A nanobody against a bacterial DUF3791 domain-containing protein

A helical aspartate, with tyrosines and a phenylalanine nearby, marks the site on this target, a bacterial DUF3791 domain-containing protein. No binder here has been made or tested; all structures and binding effects are predictions.

Target sequence: MIHCAEKEMDFCIFLIHKLAESWGKSTPEAYKIISDSNILDEYIIPCFDTLHTLGAEYLVEDVTEFVREKGVAL

Starting nanobody: EVQLVESGGGLVQPGGSLTLSCAASGFSVKGSFVAWYRQAPGKKRELVAGVLPAGSTFYMDSVKGRFTISRDNAKNSVYLQMNSLRAEDTAVYYCAAQELGPNPPDYWGQGTLVTVSS

Predicted structure:
């Protein structure tokens, strides 16, 4: 995690801002949802190499549905 | 124990269509990242299209509008519908998958050859 964390961290920050925008929530609220759902560890970080090359709209859509499937109300 | 088996490759004329299949065993395609890659002779393997864990699909610009990826969870399979095929689509097509979780292994199929020629 730490040895390439800068790129991964920048990507996560970008994605959290896009999710907050899409969900109509503040950035801290979106971060808490993502953190509580383990999305960073289970989805985003493991798939980083492919995800960072995609357009944001695909990621926002899929992450939103992934969060809902874990039972989180948005 | 994990297998990805591609099928549906063959020889087709320019403008033609083919459907590639990727049958998975040993893991669930639902909730996994599954993608098609291709490698033309003398070129690097390249991403073509994929299905994200929650079901969203994406396409590289070179195939957008011509190829459609779909997932059938009941058959544990992923399909690539290729329309309006061109000579430059000639390649070995590989199905690849990655389960979610920390440091997951990449799974690869053996590949299926698609040749687009007159």
């Amino acid at each position: 995690m730490i040895h390439c964390a800068e790129k991964e961290m920048d990507f996560c920050i970008f994605l959290i801002h896009k999710l907050a925008e899409s969900w109509g929530k503040s950035t801290p609220e979106a971060y808490k949802i993502i953190s509580d759902s383990n999305i960073l560890d289970e989805y985003i970080i493991p798939c980083f190499d492919t995800l960072h090359t995609l357009g944001a709209e695909y990621l926002v859509e899929d992450v939103t549905e992934f969060v809902r499937e874990k039972g989180v109300a948005l | 124990e994990v297998q990805l088996v591609e099928s549906g490759g063959g020889l087709v004329q320019p403008g033609g269509s083919l459907t590639l299949s990727c049958a998975a065993s040993g893991f669930s395609v639902k909730g996994s990242f599954v993608a098609w890659y291709r490698q033309a002779p003398g070129k690097k393997r390249e991403l073509v299209a994929g299905v994200l864990p929650a079901g969203s699909t994406f396409y590289m610009d070179s195939v957008k509008g011509r190829f459609t990826i779909s997932r059938d969870n009941a058959k544990n399979s992923v399909y690539l519908q290729m329309n309006s095929l061109r000579a430059e689509d000639t390649a070995v097509y590989y199905c690849a998958a990655q389960e979610l979780g920390p440091n997951p292994p990449d799974y690869w199929g053996q590949g299926t050859l698609v040749t687009v020629s007159s």

Numbering runs sequentially along each chain, not by an antibody scheme. The aspartate, D62, hydrogen-bonds with the binder's CDR2 loop. In each round, mutations are made in the binder, on the best design so far.

Is the interaction likely to be reinforced by L to W at position 52 with A to Y at position 54? No, it is likely to be badly undermined. These CDR2 residues originally meet target L54, Y58, D62, E65 and F66, but the variant cannot be placed reliably. The large rings may not fit, though neither can be blamed alone.

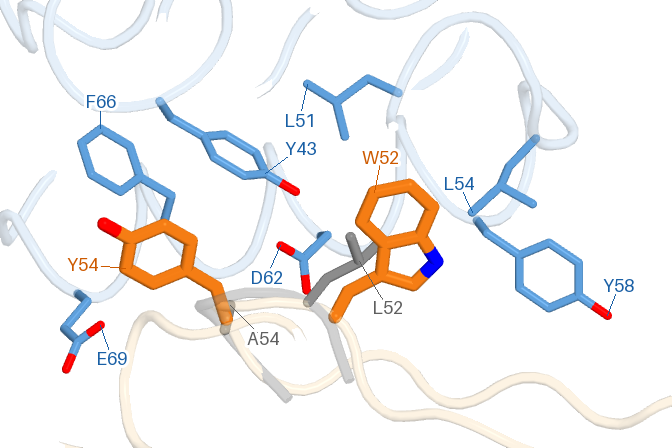
L to W at 52 and A to Y at 54 near target Y58, D62 and F66, with old side chains gray, new ones orange and target residues blue. The close-ups each come from a single predicted structure, whose polar contacts are dashed; a bond that most other predictions lack is treated as absent in the text.

Does S to T at position 56 outperform the best design so far? Yes, by a wide predicted margin. This CDR2 residue keeps its hydrogen bonds to target D62 and now also touches Y58 and E61, probably through its added methyl group. Binder F33 gains target C47, while binder L52 loses target L54. T56 is carried forward.

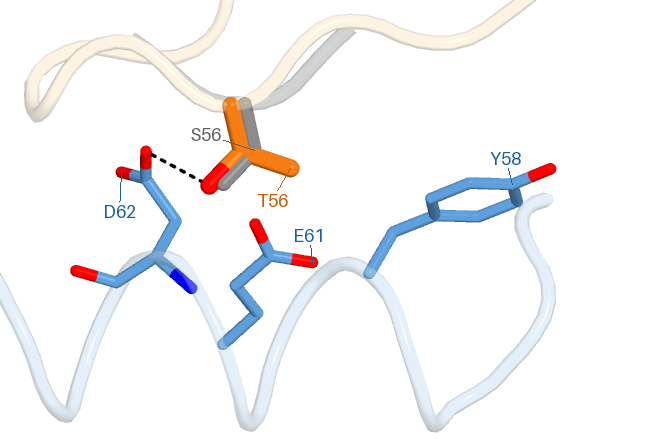
S to T at 56, with target Y58, E61 and D62.

Would L to K at position 52 help or hurt? It is predicted to hurt greatly. The leucine lies against target Y58 and D62, whereas lysine yields no dependable pose. Despite the nearby acid, burying a charge here may be too costly.

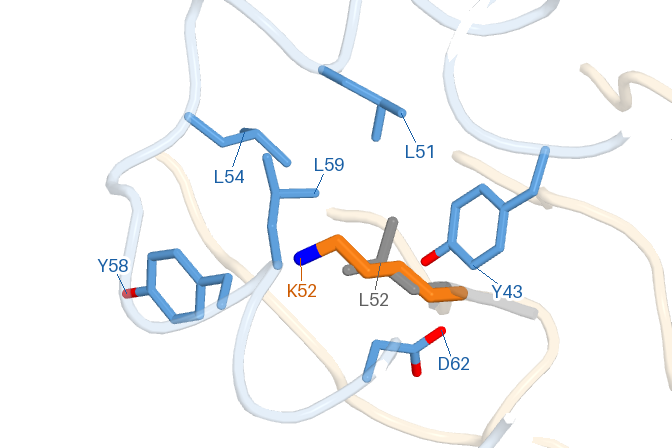
L to K at 52, overlaid on the earlier pose, near target Y58 and D62.

If built, would a variant with F to I at position 58 beat the best design so far? Probably not; it is expected to fall short. Either CDR2 side chain meets target L54 and Y58, though a flat ring may cover them better. Binder F33 also loses target C47.

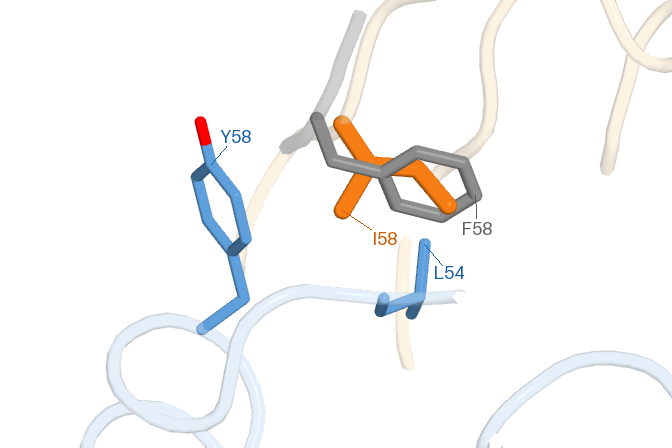
F to I at 58, with target L54 and Y58.

Are L to I at position 100 and P to V at position 104 likely to reinforce binding? No, predicted binding stays about the same. In CDR3, I100 retains target Y43 and F66 and adds E42, while V104 lets go of target P46. Binder Q98 gains target C47. These shifts may be minor or may cancel, and neither mutation is kept.

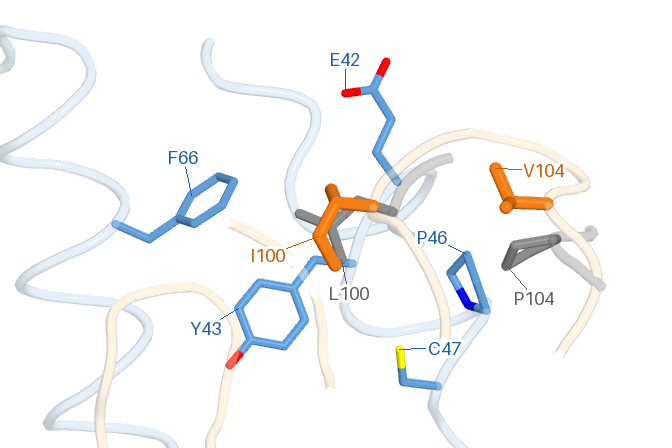
L to I at 100 and P to V at 104, with target Y43, P46 and F66.

Is it fair to say that L to N at position 100 outperforms the best design so far? No, it is predicted to underperform badly. Asparagine trades target Y43 and F66 for E42, even as binder L52 regains target L54. The two rings appear to need a nonpolar partner.

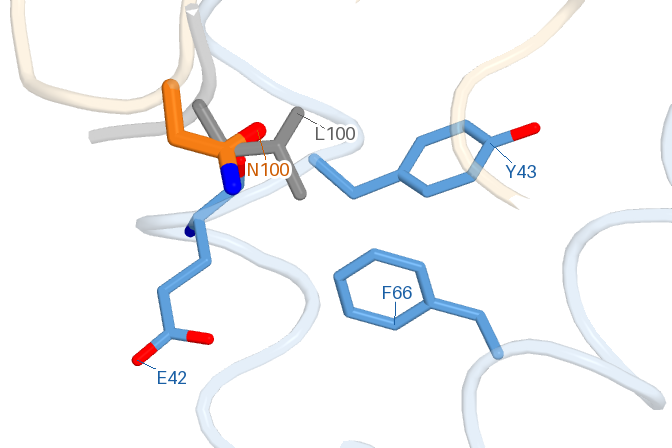
L to N at 100, with target E42, Y43 and F66.

Would F to L at position 33 help or hurt? It is predicted to help. This CDR1 residue still touches target C47 and T50, while binder L52 gains target L54 and binder Q98 gains target C47. The smaller side chain may let neighboring loops settle closer. L33 is kept alongside T56.

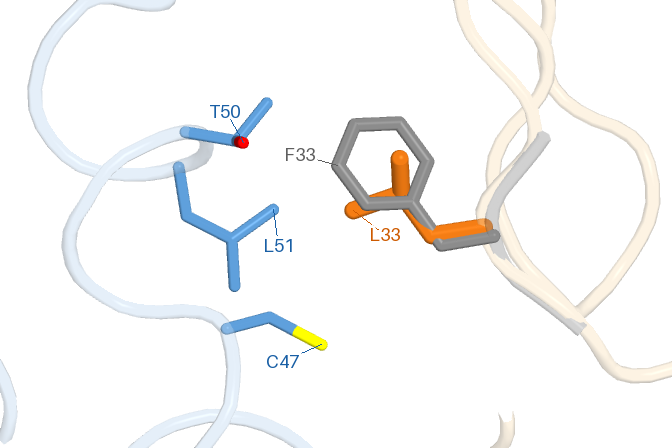
F to L at 33, with target C47, T50 and L51.

Would a variant with A to D at position 54 beat the best design so far? Probably not; it is expected to fall far short. Alanine nestles among target D62, E65 and F66, its backbone bonded to D62. Aspartate leaves the pose uncertain, plausibly through crowding and repulsion from those acids.

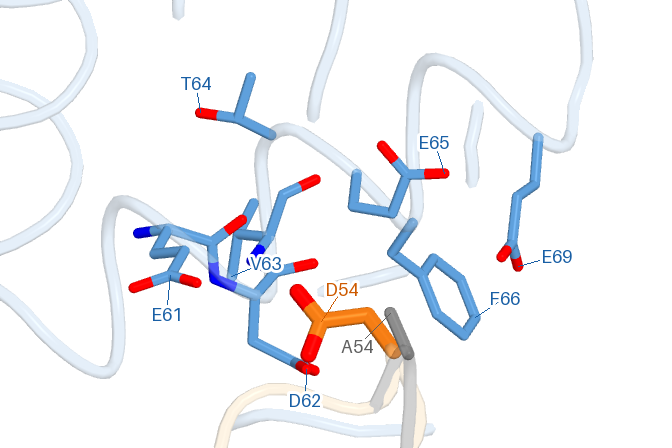
A to D at 54, overlaid on the earlier pose, near target D62, E65 and F66.

Is binding likely to be reinforced by L to V at position 52 with P to S at position 102? No, it is predicted to be severely weakened. Leucine reaches target L54, Y58 and D62, while the CDR3 proline only grazes D41, E42 and P46. No convincing pose remains. Valine may be too short, but this round does not isolate it.

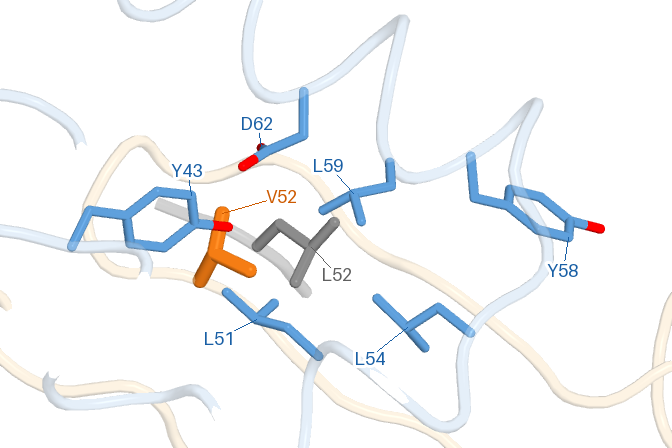
L to V at 52, with target L54, Y58 and D62.

Does L to Y at position 33 outperform the best design so far? No, its predicted binding is far poorer. Tyrosine keeps target T50 but loses C47. Binder Y37 loses a hydrogen bond to target T50, and binder Q98 loses its hydrogen bond to target P46 and its contact with C47. The bulky phenol may push its neighbors away.

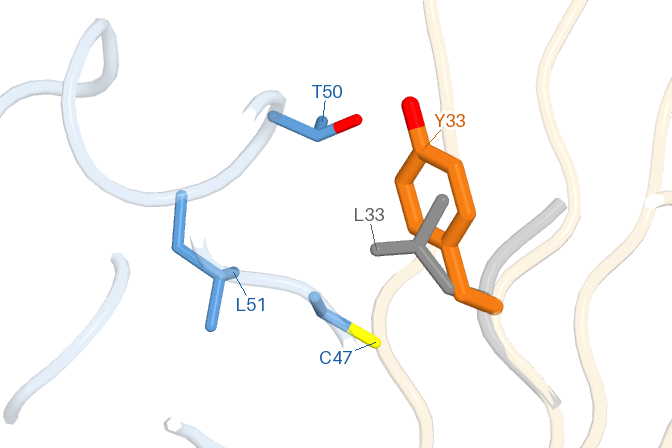
L to Y at 33, with target C47, T50 and L51.

Would Q to M at position 98 help or hurt? It is predicted to hurt. This CDR3 glutamine touches target C47 and hydrogen-bonds to the backbone of P46. Methionine touches both but cannot donate that bond, which probably explains the loss.

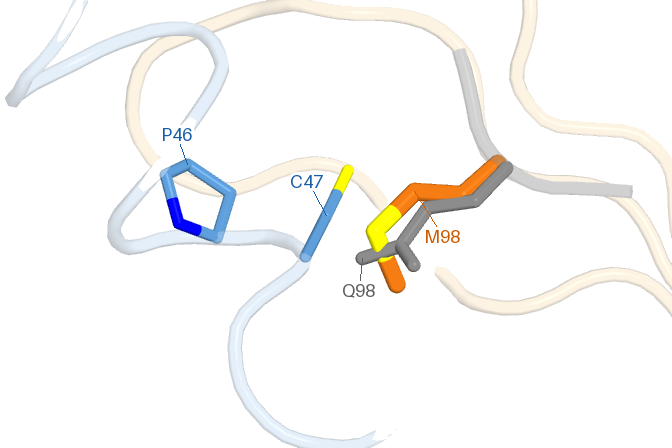
Q to M at 98, with target P46 and C47.

If built, would a variant with P to K at position 53 come out ahead? Probably not; it is predicted to trail far behind. The CDR2 proline rests against target Y43 and F66. Lysine keeps Y43 and gains a backbone hydrogen bond to D62, apparently a poor exchange for losing F66.

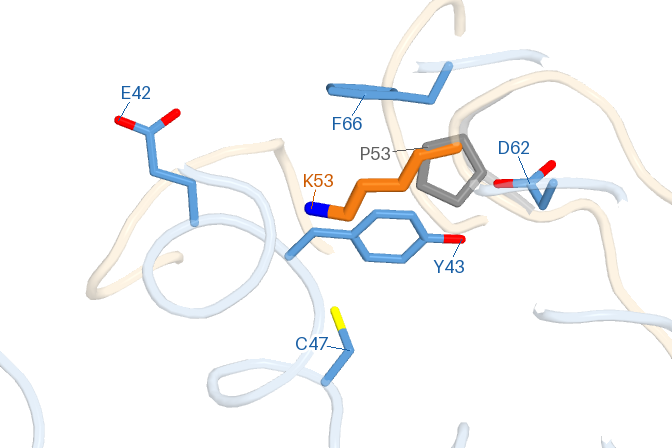
P to K at 53, with target Y43, D62 and F66.

Are G to S at position 101 and P to L at position 102 likely to strengthen the interaction? No, a large loss is predicted. The CDR3 glycine's backbone bond to the backbone of target E42 disappears, and neither new residue holds a lasting contact. Either mutation could reshape the turn.

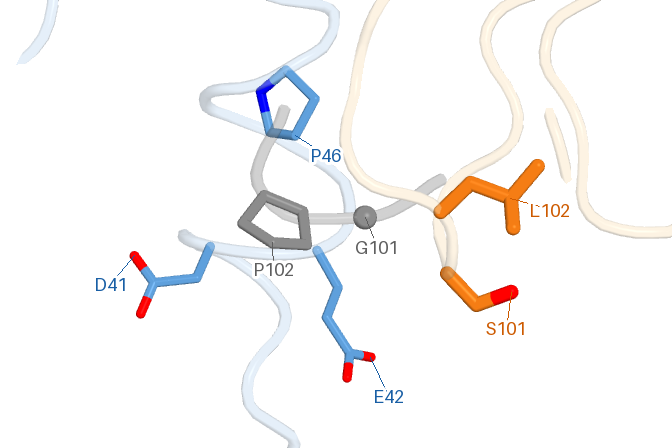
G to S at 101 and P to L at 102, with target D41, E42 and P46.

Does P to Y at position 102 outperform the best design so far? No, predicted performance is on par. Tyrosine reaches target I2 instead of brushing D41, E42 and P46, suggesting a position with some freedom. Proline stays.

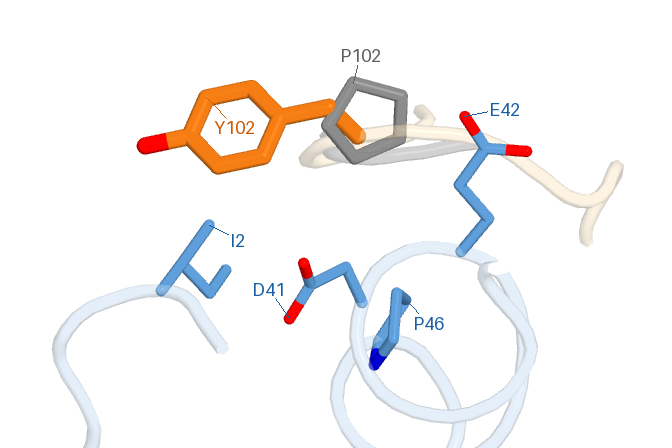
P to Y at 102, with target I2, D41, E42 and P46.

Would P to A at position 104 help or hurt? Neither, really, in the prediction. Contact with target P46 goes, as does binder Q98's hydrogen bond to it. The contacts do not explain why this costs so little. Alanine is not kept.

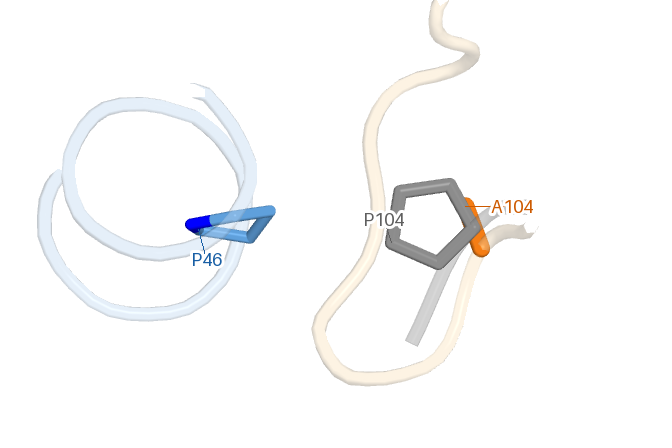
P to A at 104, with target P46.

If built, would a variant with P to S at position 53 beat the best design so far? Probably not; it is expected to fall far short. Serine stays against target Y43 and adds backbone hydrogen bonds to Y43 and D62, but like lysine it loses F66. Binder Y37 also loses its bond to target T50. Proline's ring may both fit the aromatic pair and hold CDR2 in shape.

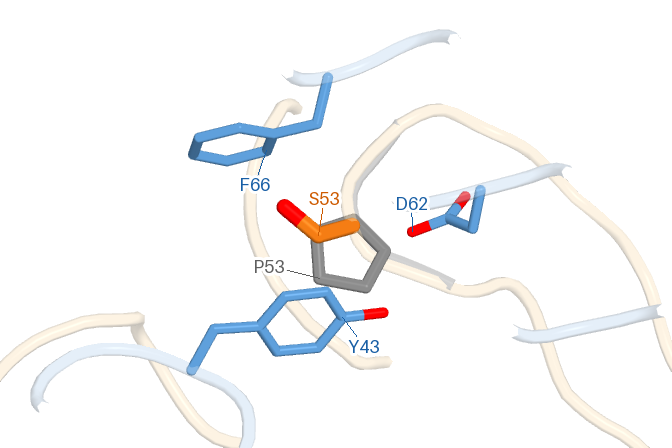
P to S at 53, with target Y43, D62 and F66.

Is the interaction likely to be reinforced by P to S at position 104 with D to M at position 106? Yes, it is predicted to be reinforced. In CDR3, S104 loosens the contact with target P46, while M106 skims target T50, where aspartate has no stable contact. Binder framework L47 now meets target T50, and the backbone of binder Y59 bonds to target Y58. The gain may be indirect, and neither mutation earns sole credit. Both are carried forward.

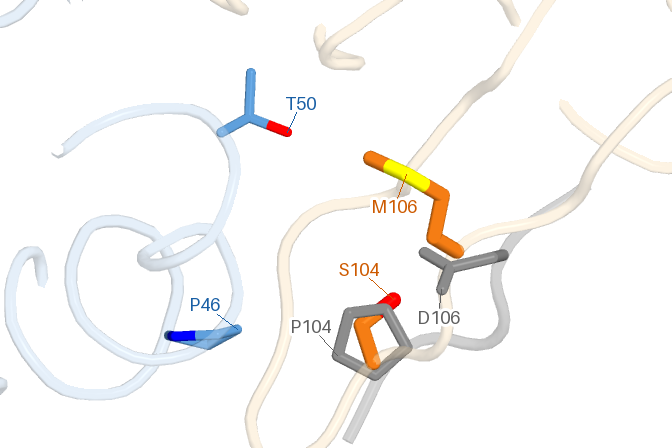
P to S at 104 and D to M at 106, with target P46 and T50.

Does the variant with T to N at position 56 and G to A at position 101 outperform the best design so far? No, it is predicted to underperform badly. Asparagine gains a hydrogen bond to target E65 but gives up Y58 and the bond to the backbone of D62. Binder Y59 also loses its bond to target Y58. Alanine preserves the backbone bond to target E42, which binder L100 now touches too. The lost contacts point toward position 56, though this round cannot separate the two mutations.

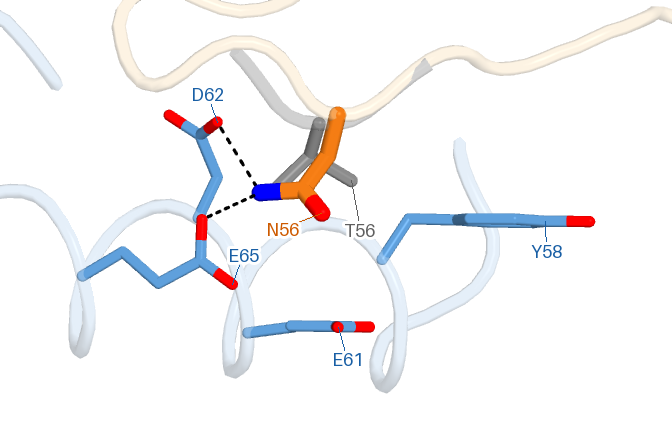
T to N at 56, with target Y58, E61, D62 and E65.

The best design overall carries F to L at position 33, S to T at position 56, P to S at position 104 and D to M at position 106. It is predicted to bind far better than the starting nanobody, and its interface is modelled with confidence.

Final nanobody: EVQLVESGGGLVQPGGSLTLSCAASGFSVKGSLVAWYRQAPGKKRELVAGVLPAGTTFYMDSVKGRFTISRDNAKNSVYLQMNSLRAEDTAVYYCAAQELGPNSPMYWGQGTLVTVSS

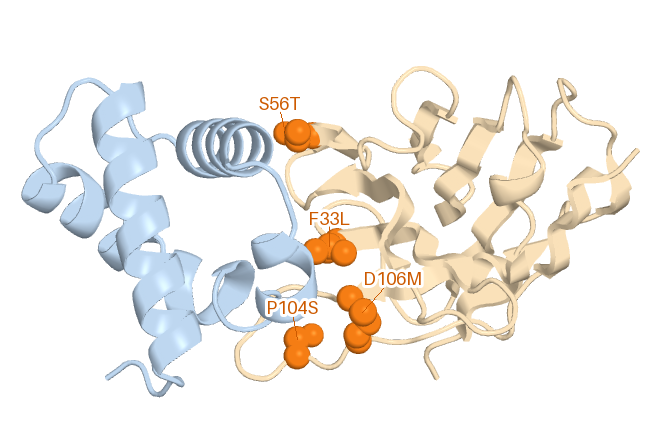
The whole final complex, with the target pale blue, the binder pale orange and the side chains that differ from the start as orange spheres.

The predictions favor a binder whose CDR2 surrounds target D62 with hydrogen bonds, from the backbone at positions 54 to 56 and from a threonine side chain at 56. Around that anchor they favor closely fitting nonpolar residues: a small alanine at 54, binder L52 and F58 against target L54 and Y58, and binder P53 with leucine, or perhaps isoleucine, at 100 against target Y43 and F66. Beside target C47 and T50, leucine at 33 fares better than either aromatic ring tried. Binder Q98 and G101 add hydrogen bonds to the target's backbone, while positions 102 and 104 allow some variation, and S104 with M106 is favored as a pair. The predictions argue against lysine at 52, aspartate at 54, large rings at both together, replacing the proline at 53, a polar residue such as asparagine at 100 and tyrosine at 33.